# Designing a nanobody against a thioesterase-like protein

The target was a thioesterase-like protein from Actinomycetes, and the sequence used may represent one domain of it.

Target sequence: MTAAESAPGTLVARMGIEIVEEDPRRLVARMPLTGNRQMYGFLHGGASAAFAQALATHAAALEAGPGGRVTGQELSCTHHRAARGEGWVEGVCTPLYLGDAFGTYDVAVHDRRGNRIASARLTCRLRRAAGPSARPAPTGESALSREPALSEESA

The site lay on a face of β-strands and the loops around it. Target V20, V28, W88 and V92 offered nonpolar surface, surrounded by acidic E18, E21 and E90 and basic R26, R30 and R112.

The binder was a 124-residue nanobody that met this site with all three CDR loops and part of its framework.

Starting binder: DVQLVESGGGLVQPGGSLRLSCAYSGSSKNFDFADWYRQAPGKERELVAGIFLRRRSKADSTNYADSVKGRFTISRDSAKNTVYLQMNSLKPEDTAVYYCNAVYYKGLIRNQYWGQGTQVTVSS

Folding the sequences together gives this model.
Amino acid sequence: MTAAESAPGTLVARMGIEIVEEDPRRLVARMPLTGNRQMYGFLHGGASAAFAQALATHAAALEAGPGGRVTGQELSCTHHRAARGEGWVEGVCTPLYLGDAFGTYDVAVHDRRGNRIASARLTCRLRRAAGPSARPAPTGESALSREPALSEESA
Amino acid sequence: DVQLVESGGGLVQPGGSLRLSCAYSGSSKNFDFADWYRQAPGKERELVAGIFLRRRSKADSTNYADSVKGRFTISRDSAKNTVYLQMNSLKPEDTAVYYCNAVYYKGLIRNQYWGQGTQVTVSS
């Protein structure tokens, strides 16, 4: 993880997110309720969604490797249960699909009693750094495989 | 087969100290988190302190309830499969049964285990 991801002023830093297992295939983290509450004192649903995005983009950054870049493309988040009280919520992130240009990640968020409070999925665009061992550029394969057939009718 | 066994509770005077231990044993499960909770008579069980057990860096990641910050320290000894709670400057308000809880994730599924508890009594 780069210092820029947790630098002062970033959302990760403001939310107090701590990633404690940084395996890109199984990332584990926590986020405190303090500083992330909605007006009635429960964890804000948007905080759960932001937590999930932070985990998935960090996992994707580890997958992309040094010098790589990651952009979140699509996040879906289902909120099952309110989180209340003191302490933190736990997040676990694992890949659902890993391709050359995209990765899709599943994130589970639990309260400290073990209730699933949110389930999320994030698709990330991966831009891996080119280097001496980088995969050779495809010779025409992508262009051929992407081209539509001759003029097709729309329905 | 997973077991958590707490020990180290007892009677202590205000201002005193105790160290609780939670030994975990059983199958080859690798816990992600361990927490200490406490429950005083007539009150809900509350979080006291937590520690991440599968930390990749050398520094432990710990969290504390506001009521115990600066007085309690959670730690671990991985060689002994044990989590500790060092309790200093104890107050009558700390009187409770203290429970150890350990969590691991299998994929996205959270599994947890509880110990049976150890009594801490702080009184003159």

Residues are numbered sequentially along each chain, without an antibody numbering scheme. All structures and outcomes here were computed, and none was measured. Mutations were always in the binder, and each design was compared with the reference, the best design up to that point.

## 1. L108S

L108S, in CDR3, came out ahead in the prediction. The leucine had rested against target V92, D106 and A108, whereas the small, polar serine only grazed target D106, A108, H110 and R116. Elsewhere, binder F52 gained contact with target I19, and binder Y105 with target V28, although binder R110 came close to the like-charged target R30. The local contacts did not explain the gain, which may have reflected a small shift in pose. This design became the reference.

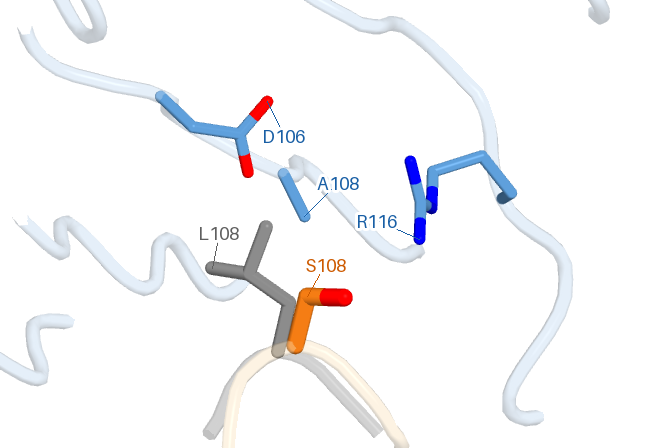
L108S near target D106, A108 and R116, with the old binder laid onto the new pose (old side chain gray, new one orange, target residues blue). Each close-up shows one of several predicted models, with close polar atoms joined by dashes; the text counts only contacts that most of the models share.

## 2. D32L

With D32L, in CDR1, the design fell far behind in the prediction. The aspartate had formed a salt bridge with target R26 and touched target V28, while lying near the acidic target E21. With leucine, no reliable binding pose emerged. The charge pairing was probably worth more than any relief from repulsion.

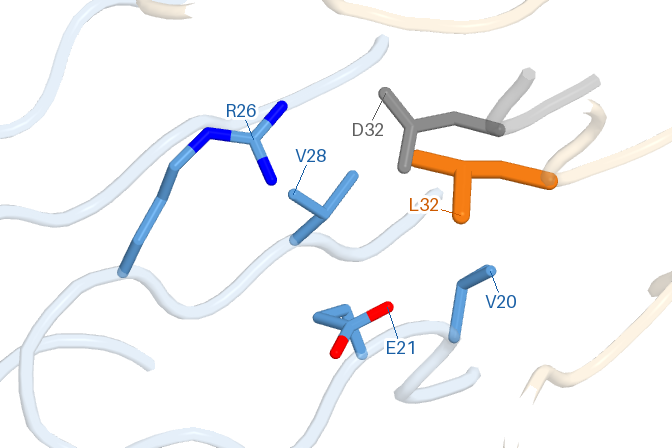
D32L with target V20, E21, R26 and V28.

## 3. D32L + Y105V + R110L

The combination D32L + Y105V + R110L came out far behind. In the reference, binder D32 paired with target R26, while Y105 and R110, both in CDR3, made polar contacts with target E90. All three became aliphatic, and the binder could not be placed with confidence. D32L alone had already done comparable damage, so this said little about the other two.

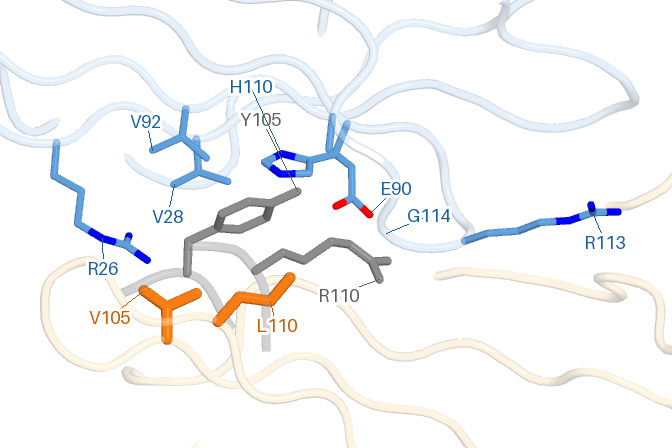
Y105V and R110L laid onto the earlier pose, near target R26, V28, E90, V92 and H110.

## 4. D32M + F52W + R54W

The prediction put D32M + F52W + R54W far behind the reference. In CDR2, F52 had lain against target E18, I19, V20 and R30, and R54 had formed a salt bridge with target E21. The mutations removed that pairing and the one between binder D32 and target R26, while adding two bulky indole rings. The pose became uncertain, and lost charge could not be separated from possible crowding.

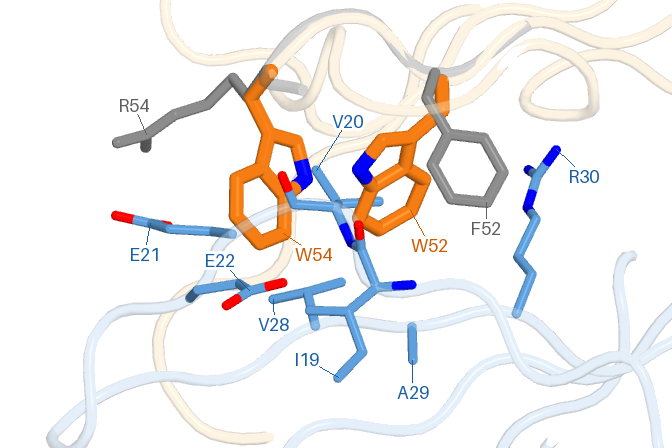
F52W and R54W laid onto the earlier pose, near target I19, V20, E21 and R30.

## 5. F33L + Y105M + S108A

F33L + Y105M + S108A also finished far behind. F33, in CDR1, had covered target V20, V28, R30 and E90, and binder Y105 had covered target V28, E90, V92 and H110. Binder S108 had made only glancing contacts. Losing two aromatic rings was a plausible reason why no dependable pose was found, but no single mutation could be blamed.

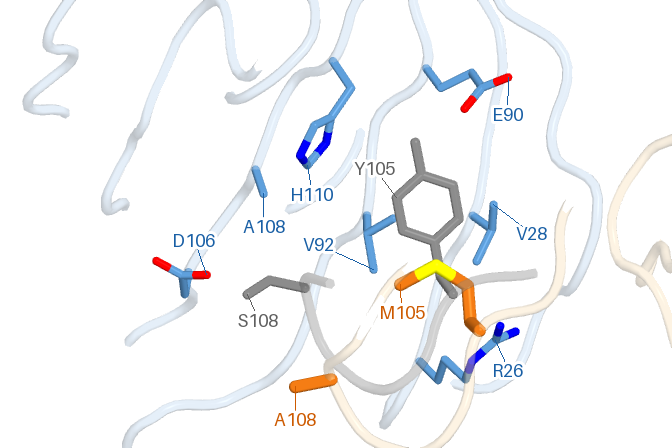
Y105M and S108A laid onto the earlier pose, near target V28, E90, V92, D106 and A108.

## 6. R110S

On its own, R110S came out far behind in the prediction. The arginine had formed a salt bridge with target E90, hydrogen-bonded to the backbone of target R112, and lain along target H110 and G114. Serine has neither the reach nor the charge for this, and the modelled complex was no longer well defined. Those contacts apparently outweighed the arginine's closeness to target R30.

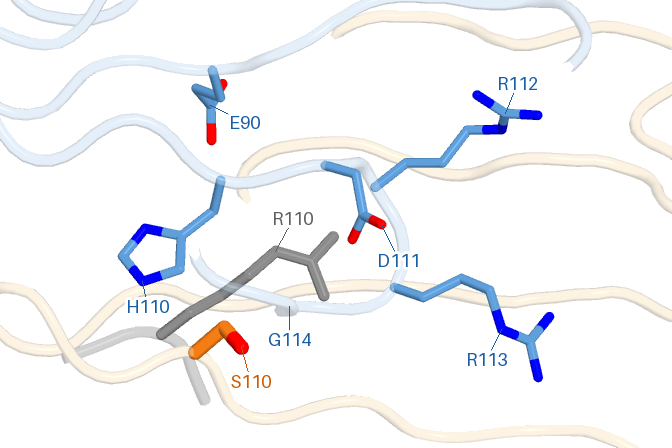
R110S with target E90, H110, R112 and G114.

## 7. F33L

The single mutation F33L left the design far behind. Phenylalanine had spanned target V20, V28, R30 and E90, but leucine reached only E90. Binder F52 also lost target I19, and binder R55 lost a salt bridge with target E18. Being hydrophobic was not enough here: the broad, flat ring seemed necessary to cover the patch and perhaps to position CDR2.

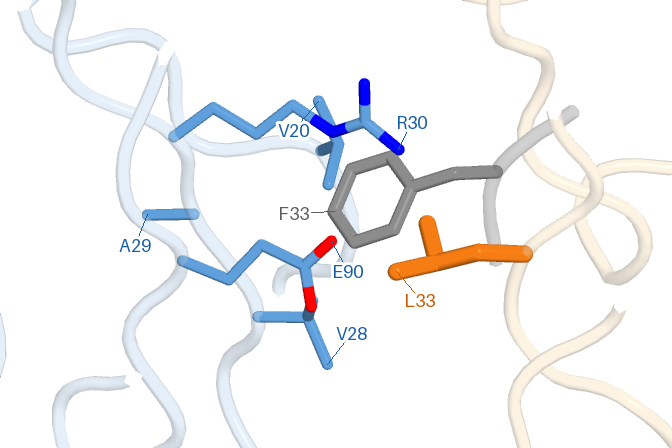
F33L with target V20, V28, R30 and E90.

## 8. F33Y + G50P + R54Y

F33Y + G50P + R54Y came out far behind, without a trustworthy pose. Tyrosine added a hydroxyl to the closely packed ring at binder position 33. Proline constrained the CDR2 backbone where glycine had just brushed target R30 and W88, and R54Y removed the charge that paired with target E21. Any of these could have contributed.

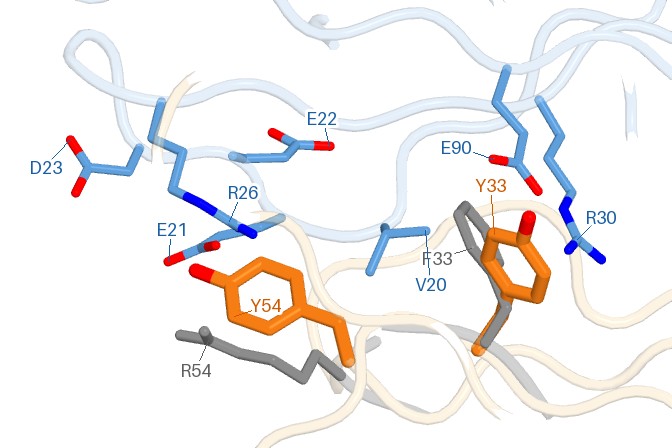
F33Y and R54Y laid onto the earlier pose, near target V20, E21, R26, R30 and E90.

## 9. Y105V

In the prediction, Y105V landed far behind. The tyrosine had packed against target V28, E90, V92 and H110, with a hydrogen bond to E90 and another from its backbone to target R26. Short, β-branched valine offers neither a ring nor a hydroxyl, and no convincing pose remained. Tyrosine probably suited this spot because it served both its nonpolar and its polar neighbors.

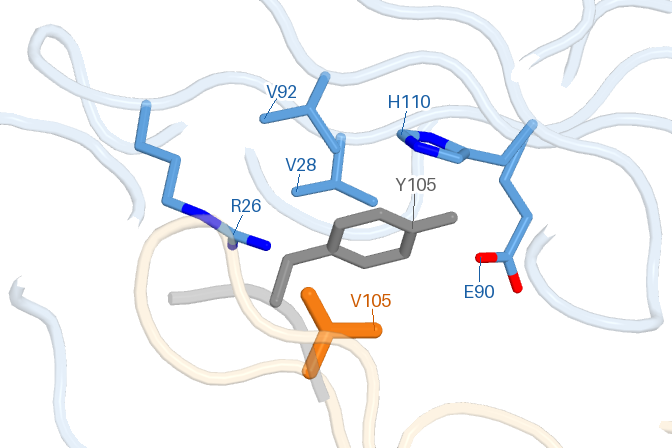
Y105V with target R26, V28, E90, V92 and H110.

## 10. F52L

F52L, in CDR2, came out ahead in the prediction. Leucine kept the phenylalanine's contacts with target E18, V20 and R30, but not with I19. Binder R54 moved away from target E21 and the like-charged R26, forming a salt bridge with target E18 and a hydrogen bond to the backbone of target I19. Binder F33 gained target A29, and binder D32 no longer sat near target E21. The smaller side chain may have let the loop settle into a better arrangement of charges. F52L was carried forward with L108S as the reference.

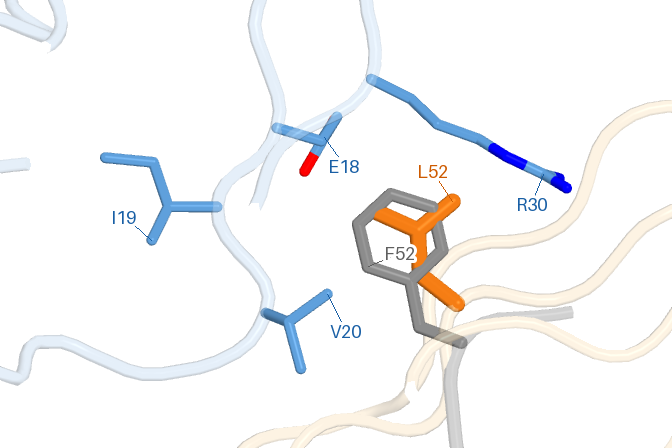
F52L with target E18, I19, V20 and R30.

## 11. K58N + S108F + Q112S

K58N + S108F + Q112S moved ahead of the reference. Where binder S108 had only skimmed target V92 and T94, phenylalanine packed against both and against target D106 and A108. K58N, in CDR2, gave up a salt bridge with target E22, and Q112S, in CDR3, gave up faint contacts with target R112 and R113. Neither new residue touched the target consistently.

Binder Y37 gained a hydrogen bond to target R112 and binder L52 reached target I19, while binder F33 lost target V20 and binder R110 lost target H110. The ring's wider coverage was an appealing explanation, but it was not tested alone, and serine had earlier beaten the larger leucine there. All three mutations entered the reference.

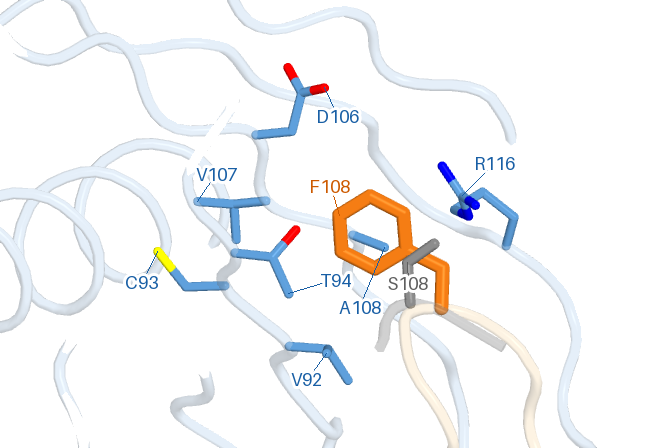
S108F with target V92, T94, D106 and A108.

## 12. R55N

R55N, in CDR2, came out far behind. The arginine had packed against target V20 and E21 and formed a salt bridge with E21, despite the nearby target R26. Asparagine kept only the backbone-to-backbone hydrogen bond with target V20. Binder R54 also lost its bonds to target E18 and I19, and new contacts from binder D32 and F33 to target V20 did not compensate. A long, positive side chain appeared to hold this loop against the acidic edge of the site.

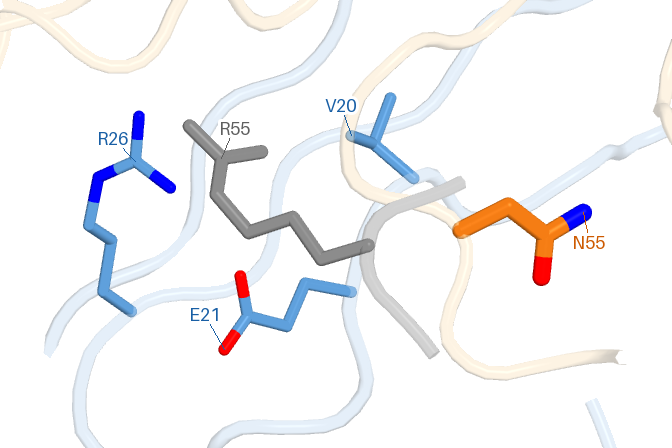
R55N with target V20, E21 and R26.

## 13. Y105V

Made in the current reference, Y105V again fell far behind in the prediction. The tyrosine now hydrogen-bonded to target H110 as well as E90, and still covered target V28 and V92. With valine, the binder's placement was once more uncertain, suggesting that the gains elsewhere had not made this residue dispensable.

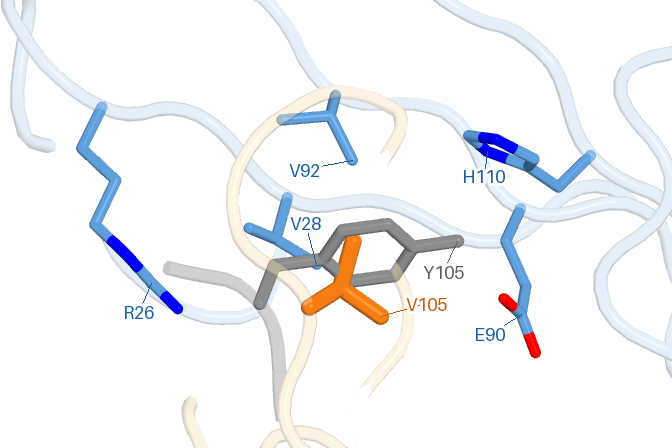
Y105V laid onto the earlier pose, near target R26, V28, E90, V92 and H110.

## 14. L53T

The design with L53T, in CDR2, came out far behind. Leucine and threonine each made only marginal contact with target V20, so direct contacts did not explain the result. The neighbors changed, however: binder L52 lost target I19, and binder R54 lost its contacts with target I19 and V20. Binder R56 gained a salt bridge with target E22, and binder F33 regained target V20. The β-branched threonine may have altered the loop's shape.

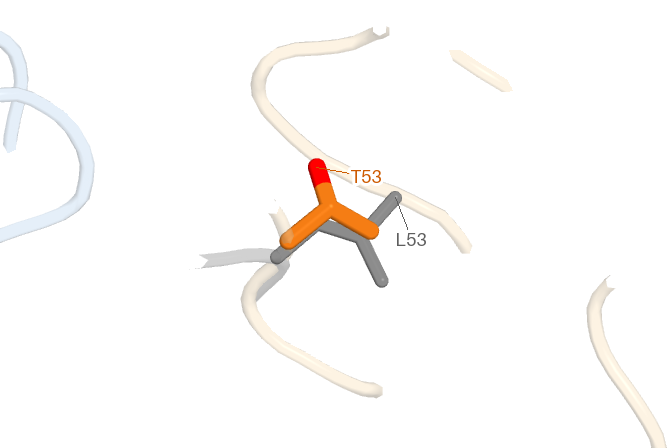
Close-up of L53T, with no target residue near enough to be drawn.

## 15. G50F

The prediction placed G50F far behind. The CDR2 glycine had only lightly touched target R30 and W88. Phenylalanine might in principle stack against either, but it yielded no reliable pose, which suggested that there was no room for a ring.

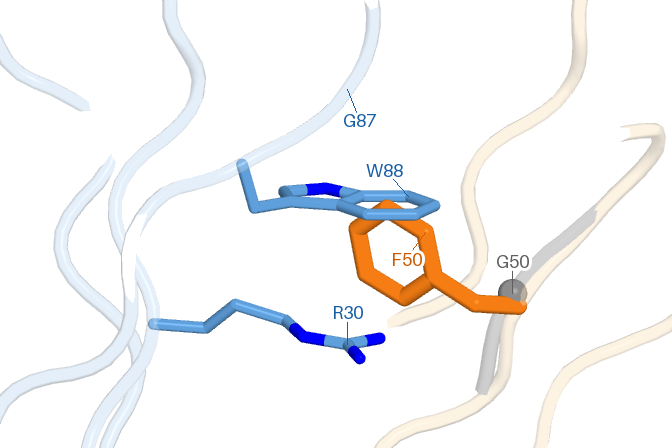
G50F laid onto the earlier pose, near target R30, G87 and W88.

## 16. G50N

G50N came out far behind as well. Asparagine is smaller than phenylalanine and polar, yet placing it beside target R30 and W88 also left the pose unresolved. Every replacement tried at this position fared poorly, consistent with a need for glycine's minimal size or backbone freedom.

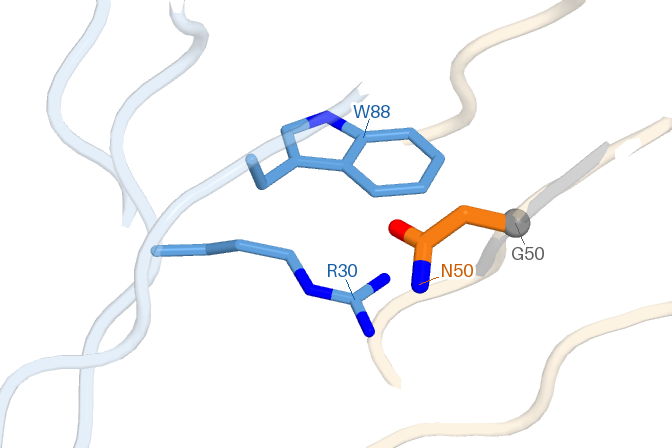
G50N laid onto the earlier pose, near target R30 and W88.

## The best design

The best was design 11, which differed from the starting binder by F52L + K58N + L108F + Q112S. It came out far ahead of the start in the prediction, with a confidently modelled interface.

Final binder: DVQLVESGGGLVQPGGSLRLSCAYSGSSKNFDFADWYRQAPGKERELVAGILLRRRSNADSTNYADSVKGRFTISRDSAKNTVYLQMNSLKPEDTAVYYCNAVYYKGFIRNSYWGQGTQVTVSS

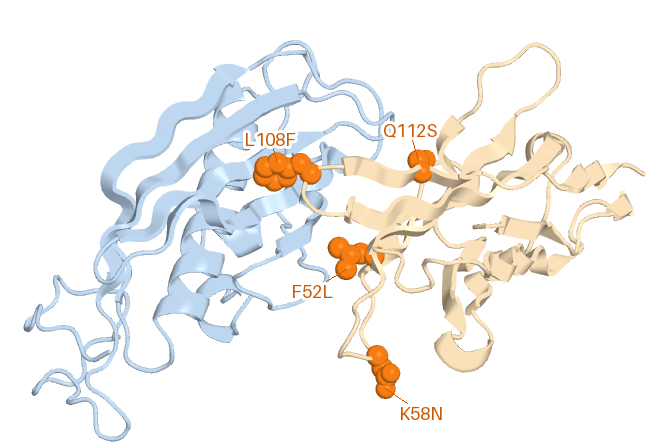
The whole final complex, with the target pale blue, the binder pale orange and the side chains that differ from the start as orange spheres.

## What this target wants from a binder

The predictions favored an aromatic center. Binder F33 covered target V28, A29, R30 and E90, and binder Y105 covered target V28 and V92 while hydrogen-bonding to target E90 and H110. Aliphatic replacements at either position were costly.

Around that center, they favored complementary charges: binder D32 against target R26, binder R110 against target E90, and binder R55 against target E21. Each suffered when replaced alone by a neutral residue. Binder R54 paired with target E18, but was only ever changed alongside other positions.

In CDR2, leucine was preferred to phenylalanine at position 52, beside target E18, I19 and V20. Phenylalanine at binder position 108 covered the strand surface around target V92 and T94, though its own contribution was not isolated.

The predictions argued against shrinking the central rings, neutralizing those three charges, adding a side chain at binder G50, or treating a residue such as binder L53 as free to change because it made little contact with the target.